Client: The target is a NUDIX hydrolase from an Anaerolineae bacterium.

Target sequence: MRQNAFPGYKKGNTPMLEPWTQLGSQDVFRNRWLHVTVDRFRLPNDQEYEYTTIRRDAAGVGVMLLDGENRLLLEREFRPPVAEVLYQIPGGLANGDEDPADCIRRELEEETGYVAGELRYLGTFFNNPASSNSQCLIYLCRDFKAGGTVHRDAAEFMTFDWHDLDWVKARVLDGTIRDRVVVCGLAYLWLAGEIR

Starting nanobody: EVQLVESGGGLVQAGGSLRLFCAASGFDFSISLMAWLRQAPGKRREWVALIVPGGSPLYAKSVKDRFTISRDNAKNTVSLQMNSLKPEDTAIYFCAKATALVNSSVSSWGQGTQVTVSS

Predicted starting complex, target first:
Amino acid sequence: MRQNAFPGYKKGNTPMLEPWTQLGSQDVFRNRWLHVTVDRFRLPNDQEYEYTTIRRDAAGVGVMLLDGENRLLLEREFRPPVAEVLYQIPGGLANGDEDPADCIRRELEEETGYVAGELRYLGTFFNNPASSNSQCLIYLCRDFKAGGTVHRDAAEFMTFDWHDLDWVKARVLDGTIRDRVVVCGLAYLWLAGEIR
Amino acid sequence: EVQLVESGGGLVQAGGSLRLFCAASGFDFSISLMAWLRQAPGKRREWVALIVPGGSPLYAKSVKDRFTISRDNAKNTVSLQMNSLKPEDTAIYFCAKATALVNSSVSSWGQGTQVTVSS
Repeated sequence: MRQNAFPGYKKGNTPMLEPWTQLGSQDVFRNRWLHVTVDRFRLPNDQEYEYTTIRRDAAGVGVMLLDGENRLLLEREFRPPVAEVLYQIPGGLANGDEDPADCIRRELEEETGYVAGELRYLGTFFNNPASSNSQCLIYLCRDFKAGGTVHRDAAEFMTFDWHDLDWVKARVLDGTIRDRVVVCGLAYLWLAGEIR
Repeated sequence: EVQLVESGGGLVQAGGSLRLFCAASGFDFSISLMAWLRQAPGKRREWVALIVPGGSPLYAKSVKDRFTISRDNAKNTVSLQMNSLKPEDTAIYFCAKATALVNSSVSSWGQGTQVTVSS
């Protein structure tokens, strides 16, 4: 999609950036999983502009689960849009039925059987703001125990393994781990002083 | 020390509006997840809304589309605009620095401000 990246901007003159005024929104596709709108805006130069957006009502949530040896729990799951098995962290979608931390706690137990105690918020990022309003909240959990109840659909196919952080870092660098949530989670752990 | 001071509560008729304010100090507000909680008499404290450092909100289903949470990182304040109030919204409202579950002991919250909605 090609859009004017610098509406109203001129060389040698740096005006304060202002939000565009939204004039309307039209649904162009909607099903259970995907909601696409074409939104009309008024630019700072008073012209109209259409922008296509993938809408998300829920935020993604994920947990960096670290054990006593600072190993990270990763899942592997096939992702049809990229046709690959990816390394990911446990998580889910927070849709307002429960707070995001309770969502993580429930999803973690359902997927893995681990019961989380203390969760610590690390940070939030936009998943792809050029096309979507989707966000992801990342939590840290070091306080957990086994023995919870697993509730998987019969069709769910994923595995979980603990990995040394040096292994994880190396797999990020060599391209084995390309999931943005894992990469951002590591960055938040480093920035927060939780890992070196 | 974390300090959270709520204000703006009061008595209002059903269908009315109130705006709550929270003044925060003693921590790096600009990177903190902030929330509003409420506790009705005889009930457990429940989550109402939260707002990430960048300003995006999340809401409990019971208040979605009626309440608006906002933050001002320059003033270290969180606000909750409450519209179309119902008697069920009667509670003490708490501002919180949300680090874990809303009903967990690891969260920090203030003394609260009373909201009473008359039928």

Consultant: All structures and binding effects here are computational predictions, not experimental measurements.

Client: What does V102A, in the binder's CDR3, do?

Consultant: Computed binding goes up, making this the incumbent. The starting nanobody has no reliable placement, whereas this variant settles with A102 just brushing target D102. The smaller side chain may be easier to accommodate in this background, but so faint a contact explains little.

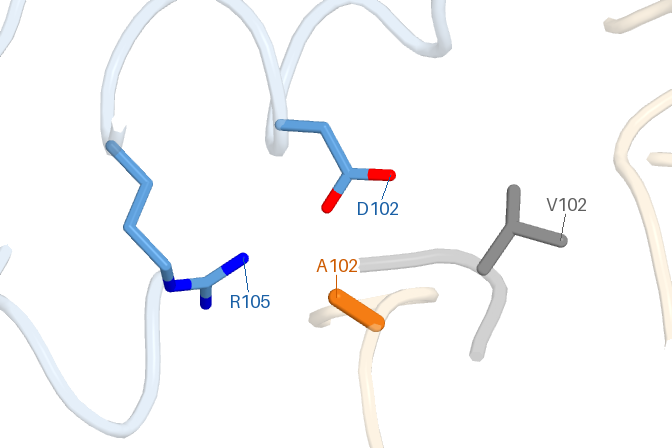
V102A near target D102 and R105, with the old binder laid onto the new pose, the old side chain gray, the new one orange and target residues blue. Here and below, any dashes link polar atoms that lie close in one sampled model; the discussion ignores those that don't recur across predictions.

Client: What about A98V with T99W, both in CDR3?

Consultant: That variant ranks far lower. In the incumbent, binder A98 grazes target Y121, and T99 lightly meets target L119, R120, Y121 and Y139. With both enlarged, no dependable binding mode emerges. Crowding is plausible, though either mutation could be responsible.

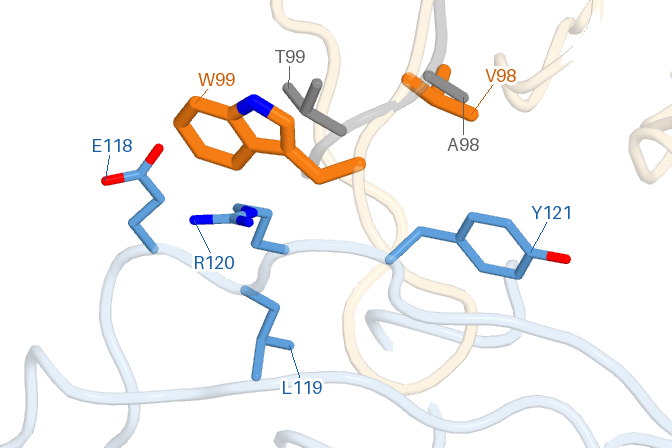
A98V and T99W laid onto the earlier design's pose, with target E118, L119, R120 and Y121.

Client: And L33V in CDR1 with L58M in CDR2?

Consultant: The pair is predicted to bind more weakly. Binder L33 rests against target Y121, and L58 against target A59 and L137; after the mutations, the nanobody's placement is uncertain. Valine's shorter reach or methionine's flexibility may loosen these hydrophobic contacts.

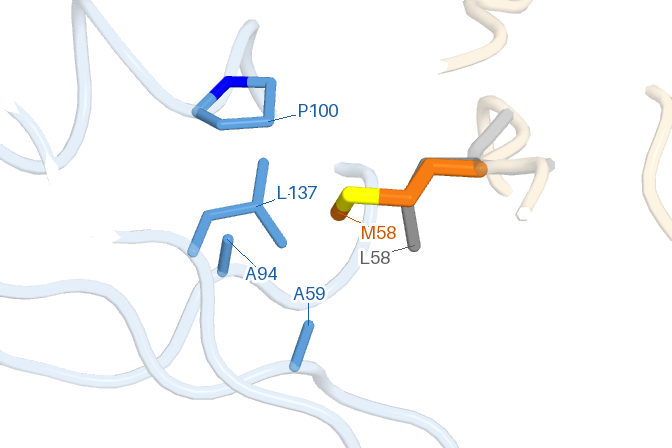
L58M with target A59, A94, P100 and L137.

Client: How does L33N fare alongside A98V?

Consultant: Computed binding goes down sharply. Both original residues meet target Y121, A98 only faintly, and the variant cannot be placed with confidence. Polar asparagine probably suits an aromatic ring less than leucine does, but A98V also appears in the earlier CDR3 pair, so the blame stays unassigned.

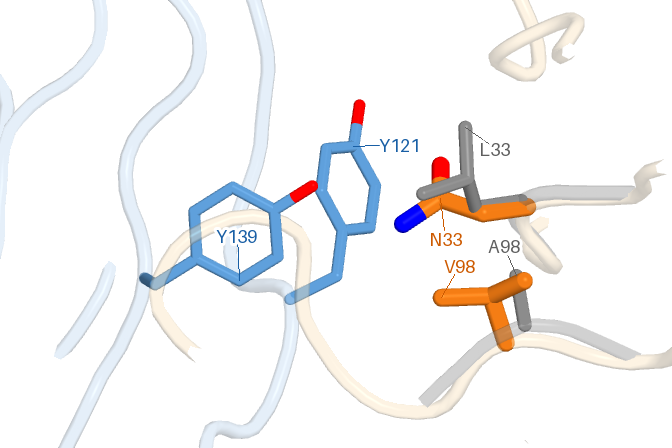
L33N and A98V laid onto the earlier design's pose, with target Y121 and Y139.

Client: What happens with L58Y alone?

Consultant: It is predicted to be severely damaging. Leucine's packing against target A59 and L137 gives way to an uncertain binding mode. I infer that this patch on the target's strands has too little room for a rigid ring tipped with a hydroxyl.

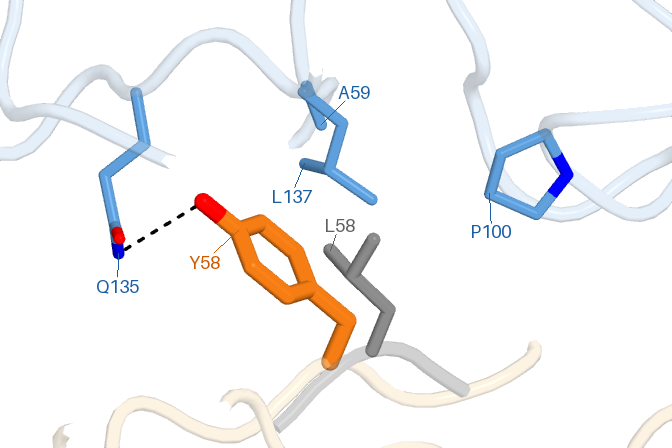
L58Y with target A59, P100, Q135 and L137.

Client: Suppose CDR3 takes T99D and V106Y.

Consultant: This variant ranks far higher and becomes the incumbent, retaining V102A. Where threonine made only glancing contacts, binder D99 forms a backbone-to-backbone hydrogen bond with target Y121. Binder Y106 hydrogen-bonds to the target's own D99, whereas valine had no consistent partner.

Binder L101 also gains packing on target A101, a backbone hydrogen bond to target R105 and a backbone-to-backbone bond with target L119. CDR3 appears to seat itself along a target strand, though neither mutation can be credited separately.

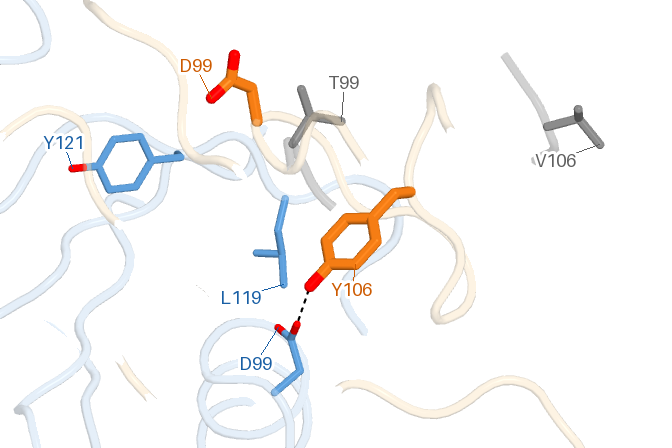
T99D and V106Y with target D99, L119 and Y121.

Client: How does P53L in CDR2 compare?

Consultant: It is predicted to bind much more weakly. Proline lies against target Y121, while leucine finds no lasting contact. Binder A100 gains packing on target R120, but hydrogen bonds from binder S56 to target Q135 and from binder S104 to target D102 disappear. Proline's compact ring may supply both fit and loop shape.

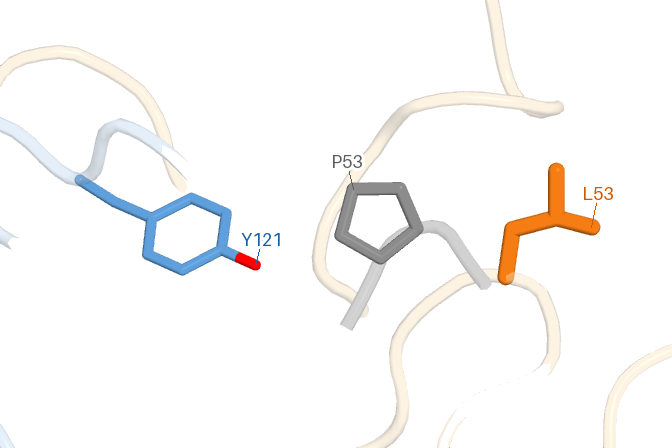
P53L with target Y121.

Client: And S56H, in the same loop?

Consultant: It ranks lower. Serine hydrogen-bonds to target Q135, whereas histidine only packs against it. A small hydroxyl seems better positioned to pair with that amide than a bulky ring.

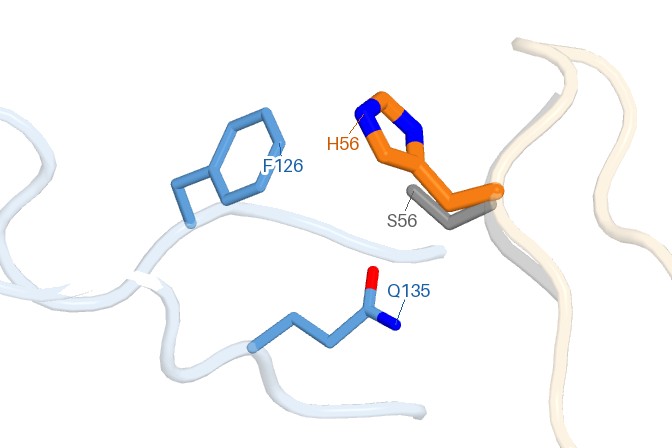
S56H with target F126 and Q135.

Client: What comes of L50W in CDR2 together with A102V in CDR3?

Consultant: The combination is predicted to be advantageous, and both mutations enter the incumbent. Binder L50 packs only on target P100, while W50 spans target P100, A101, L137 and Y139, bridging helix and strands. Binder position 102 lies against target E118 either way.

Binder A98 gains a backbone hydrogen bond to target Y139, binder L101 packs on that same tyrosine, and Y106 packs on target D99. In exchange, binder L58, K61 and A100 lose packing on target L137, N95 and E118, respectively. Tryptophan's broad face is a plausible explanation, but no variant isolates it.

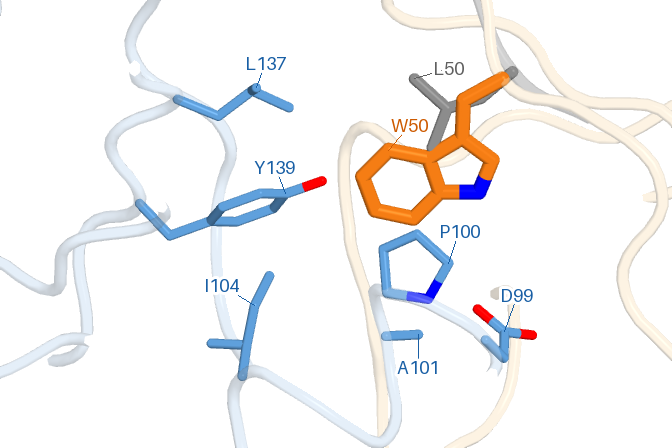
L50W with target D99, P100, A101, I104, L137 and Y139.

Client: What about L33Y in CDR1 with L101K in CDR3?

Consultant: Computed binding goes down steeply. The incumbent has L33 against target Y121, and L101 against target A101 and Y139 with backbone bonds to target R105 and L119. The variant has no trustworthy pose. Lysine may bring charge into a hydrophobic spot, tyrosine may crowd its neighbor, or both.

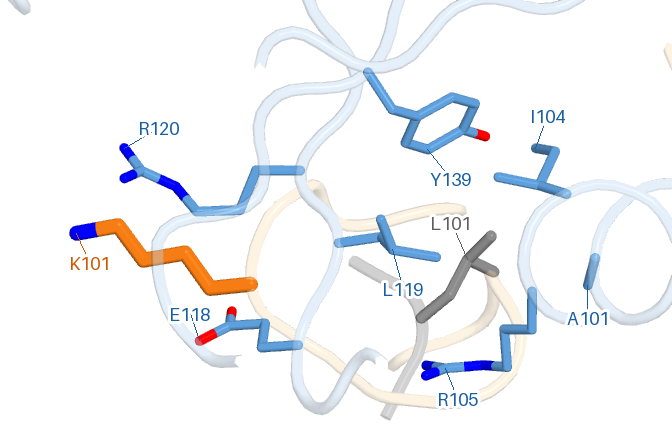
L101K laid onto the earlier design's pose, with target A101, I104, R105, E118, L119, R120 and Y139.

Client: How does A98F do by itself?

Consultant: It ranks far below the incumbent. Alanine's backbone hydrogen bond to target Y139 is replaced by faint contacts with target Y121 and Y139. Binder W50 also loses target A101 and Y139, and framework W47 loses target E98. The added ring probably pushes the surrounding surfaces apart.

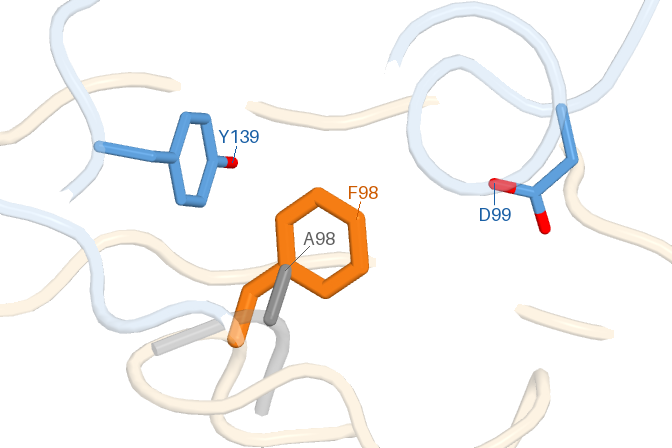
A98F with target D99 and Y139.

Client: And L58I combined with V102T?

Consultant: They are predicted to be tolerated, ranking about level, so the incumbent stays. Binder L58 packs on target P100, while I58 meets target A59 and L137. T102 trades valine's packing on target E118 for a backbone hydrogen bond to target R105, and binder L101 adds packing on target L119. These similarly sized replacements seem to exchange contacts with little net effect.

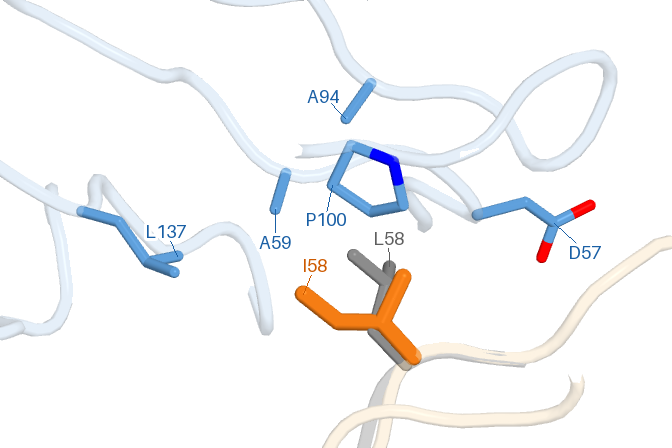
L58I with target D57, A59, A94, P100 and L137.

Client: What does P53G do in CDR2?

Consultant: Computed binding goes down. Glycine gives up proline's packing on target Y121 and makes no stable contact instead. Since both a larger and a smaller residue lose that contact, proline's particular shape or rigidity probably matters.

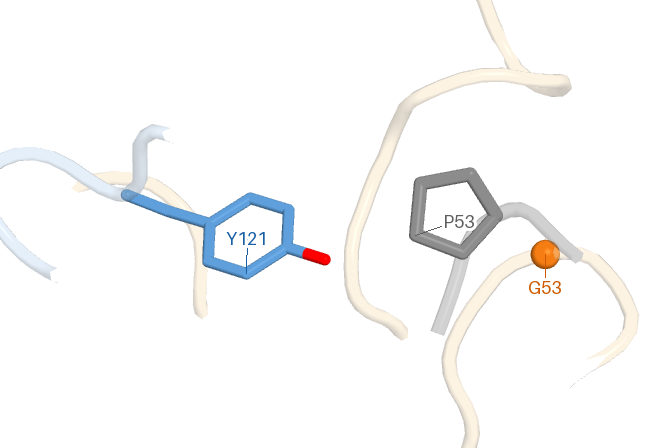
P53G with target Y121.

Client: And L33I in CDR1?

Consultant: That variant is predicted to bind more weakly. Isoleucine still packs on target Y121, but binder A98 loses its bond to target Y139, L101 its packing there, and Y106 its packing on target D99. New packing of binder W50 on target D99 and L58 on target L137 apparently fails to compensate. Branching nearer the backbone may shift how CDR3 sits.

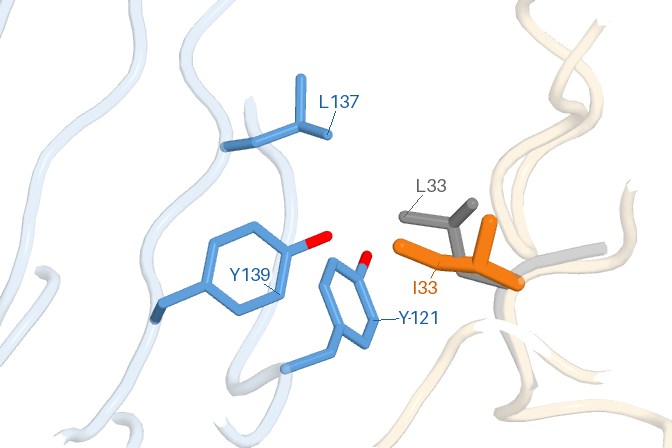
L33I with target Y121, L137 and Y139.

Client: Where does L101S in CDR3 land?

Consultant: It ranks far lower. Serine keeps the backbone bond to target R105 but loses leucine's packing on target A101 and Y139. The backbone bond with target L119 passes to binder A100, while those from binder A98 to target Y139 and from binder D99 to target Y121 vanish. Leucine's hydrophobic bulk seems to hold the loop in register.

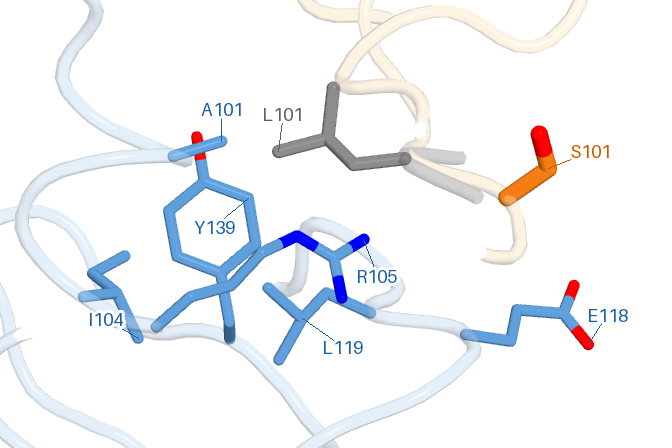
L101S with target A101, I104, R105, E118, L119 and Y139.

Client: What about V52H in CDR2 with L101I?

Consultant: Together they are predicted to be strongly damaging. Histidine packs on target T124, as valine does. Isoleucine retains contact with target A101 and the backbone bond with target L119, but loses target Y139 and R105. Binder A98 also loses its bond to target Y139, and W50 replaces Y106 in packing on target D99. Leucine's shape may matter here, although histidine could contribute to the drop.

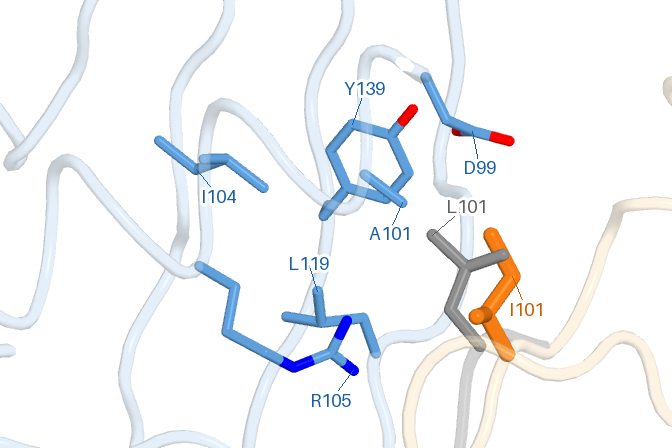
L101I with target D99, A101, I104, R105, L119 and Y139.

Client: Which design ranks highest overall?

Consultant: The incumbent carrying L50W, T99D and V106Y, with binder position 102 back at its starting valine. It ranks far higher than the start, and its interface is confidently predicted.

Final sequence: EVQLVESGGGLVQAGGSLRLFCAASGFDFSISLMAWLRQAPGKRREWVAWIVPGGSPLYAKSVKDRFTISRDNAKNTVSLQMNSLKPEDTAIYFCAKADALVNSSYSSWGQGTQVTVSS

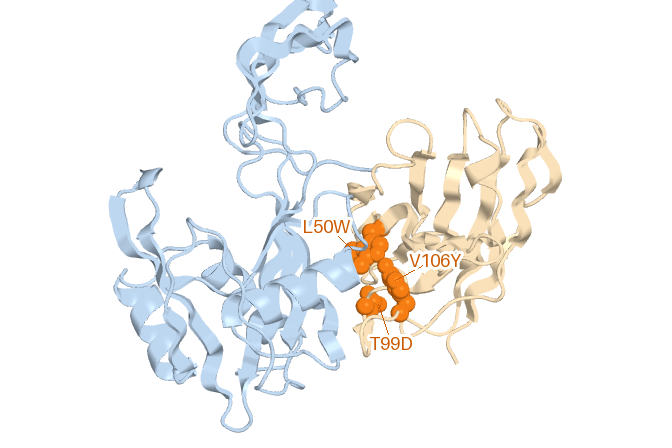
The whole final complex, with the target pale blue, the binder pale orange and side chains that differ from the start as orange spheres.

Client: So what does this target want from a binder?

Consultant: The predictions favor hydrophobic cover across the target's helix and neighboring strands. That means a broad aromatic at binder position 50 over target P100, A101, L137 and Y139, leucine at 101 against target A101 and Y139, and L33 and P53 against target Y121. Binder position 58 suits a medium aliphatic side chain, while 102 accommodates several small residues, depending on background.

They also favor a CDR3 whose backbone pairs with target L119 and Y121, as seen with binder D99 and L101, along with hydrogen bonds from binder S56 to target Q135 and Y106 to target D99. Binder V52 packs on target T124. In the framework, W47 covers the target loop around G96 to D99, and K61 and K64 form salt bridges with target D97 and D57, though no variant tests those three.

The predictions argue against bulk at binder position 98, a ring at 56 or 58, replacing P53, or putting a polar side chain at 101. At binder position 33, even exchanging leucine for isoleucine lowers computed binding.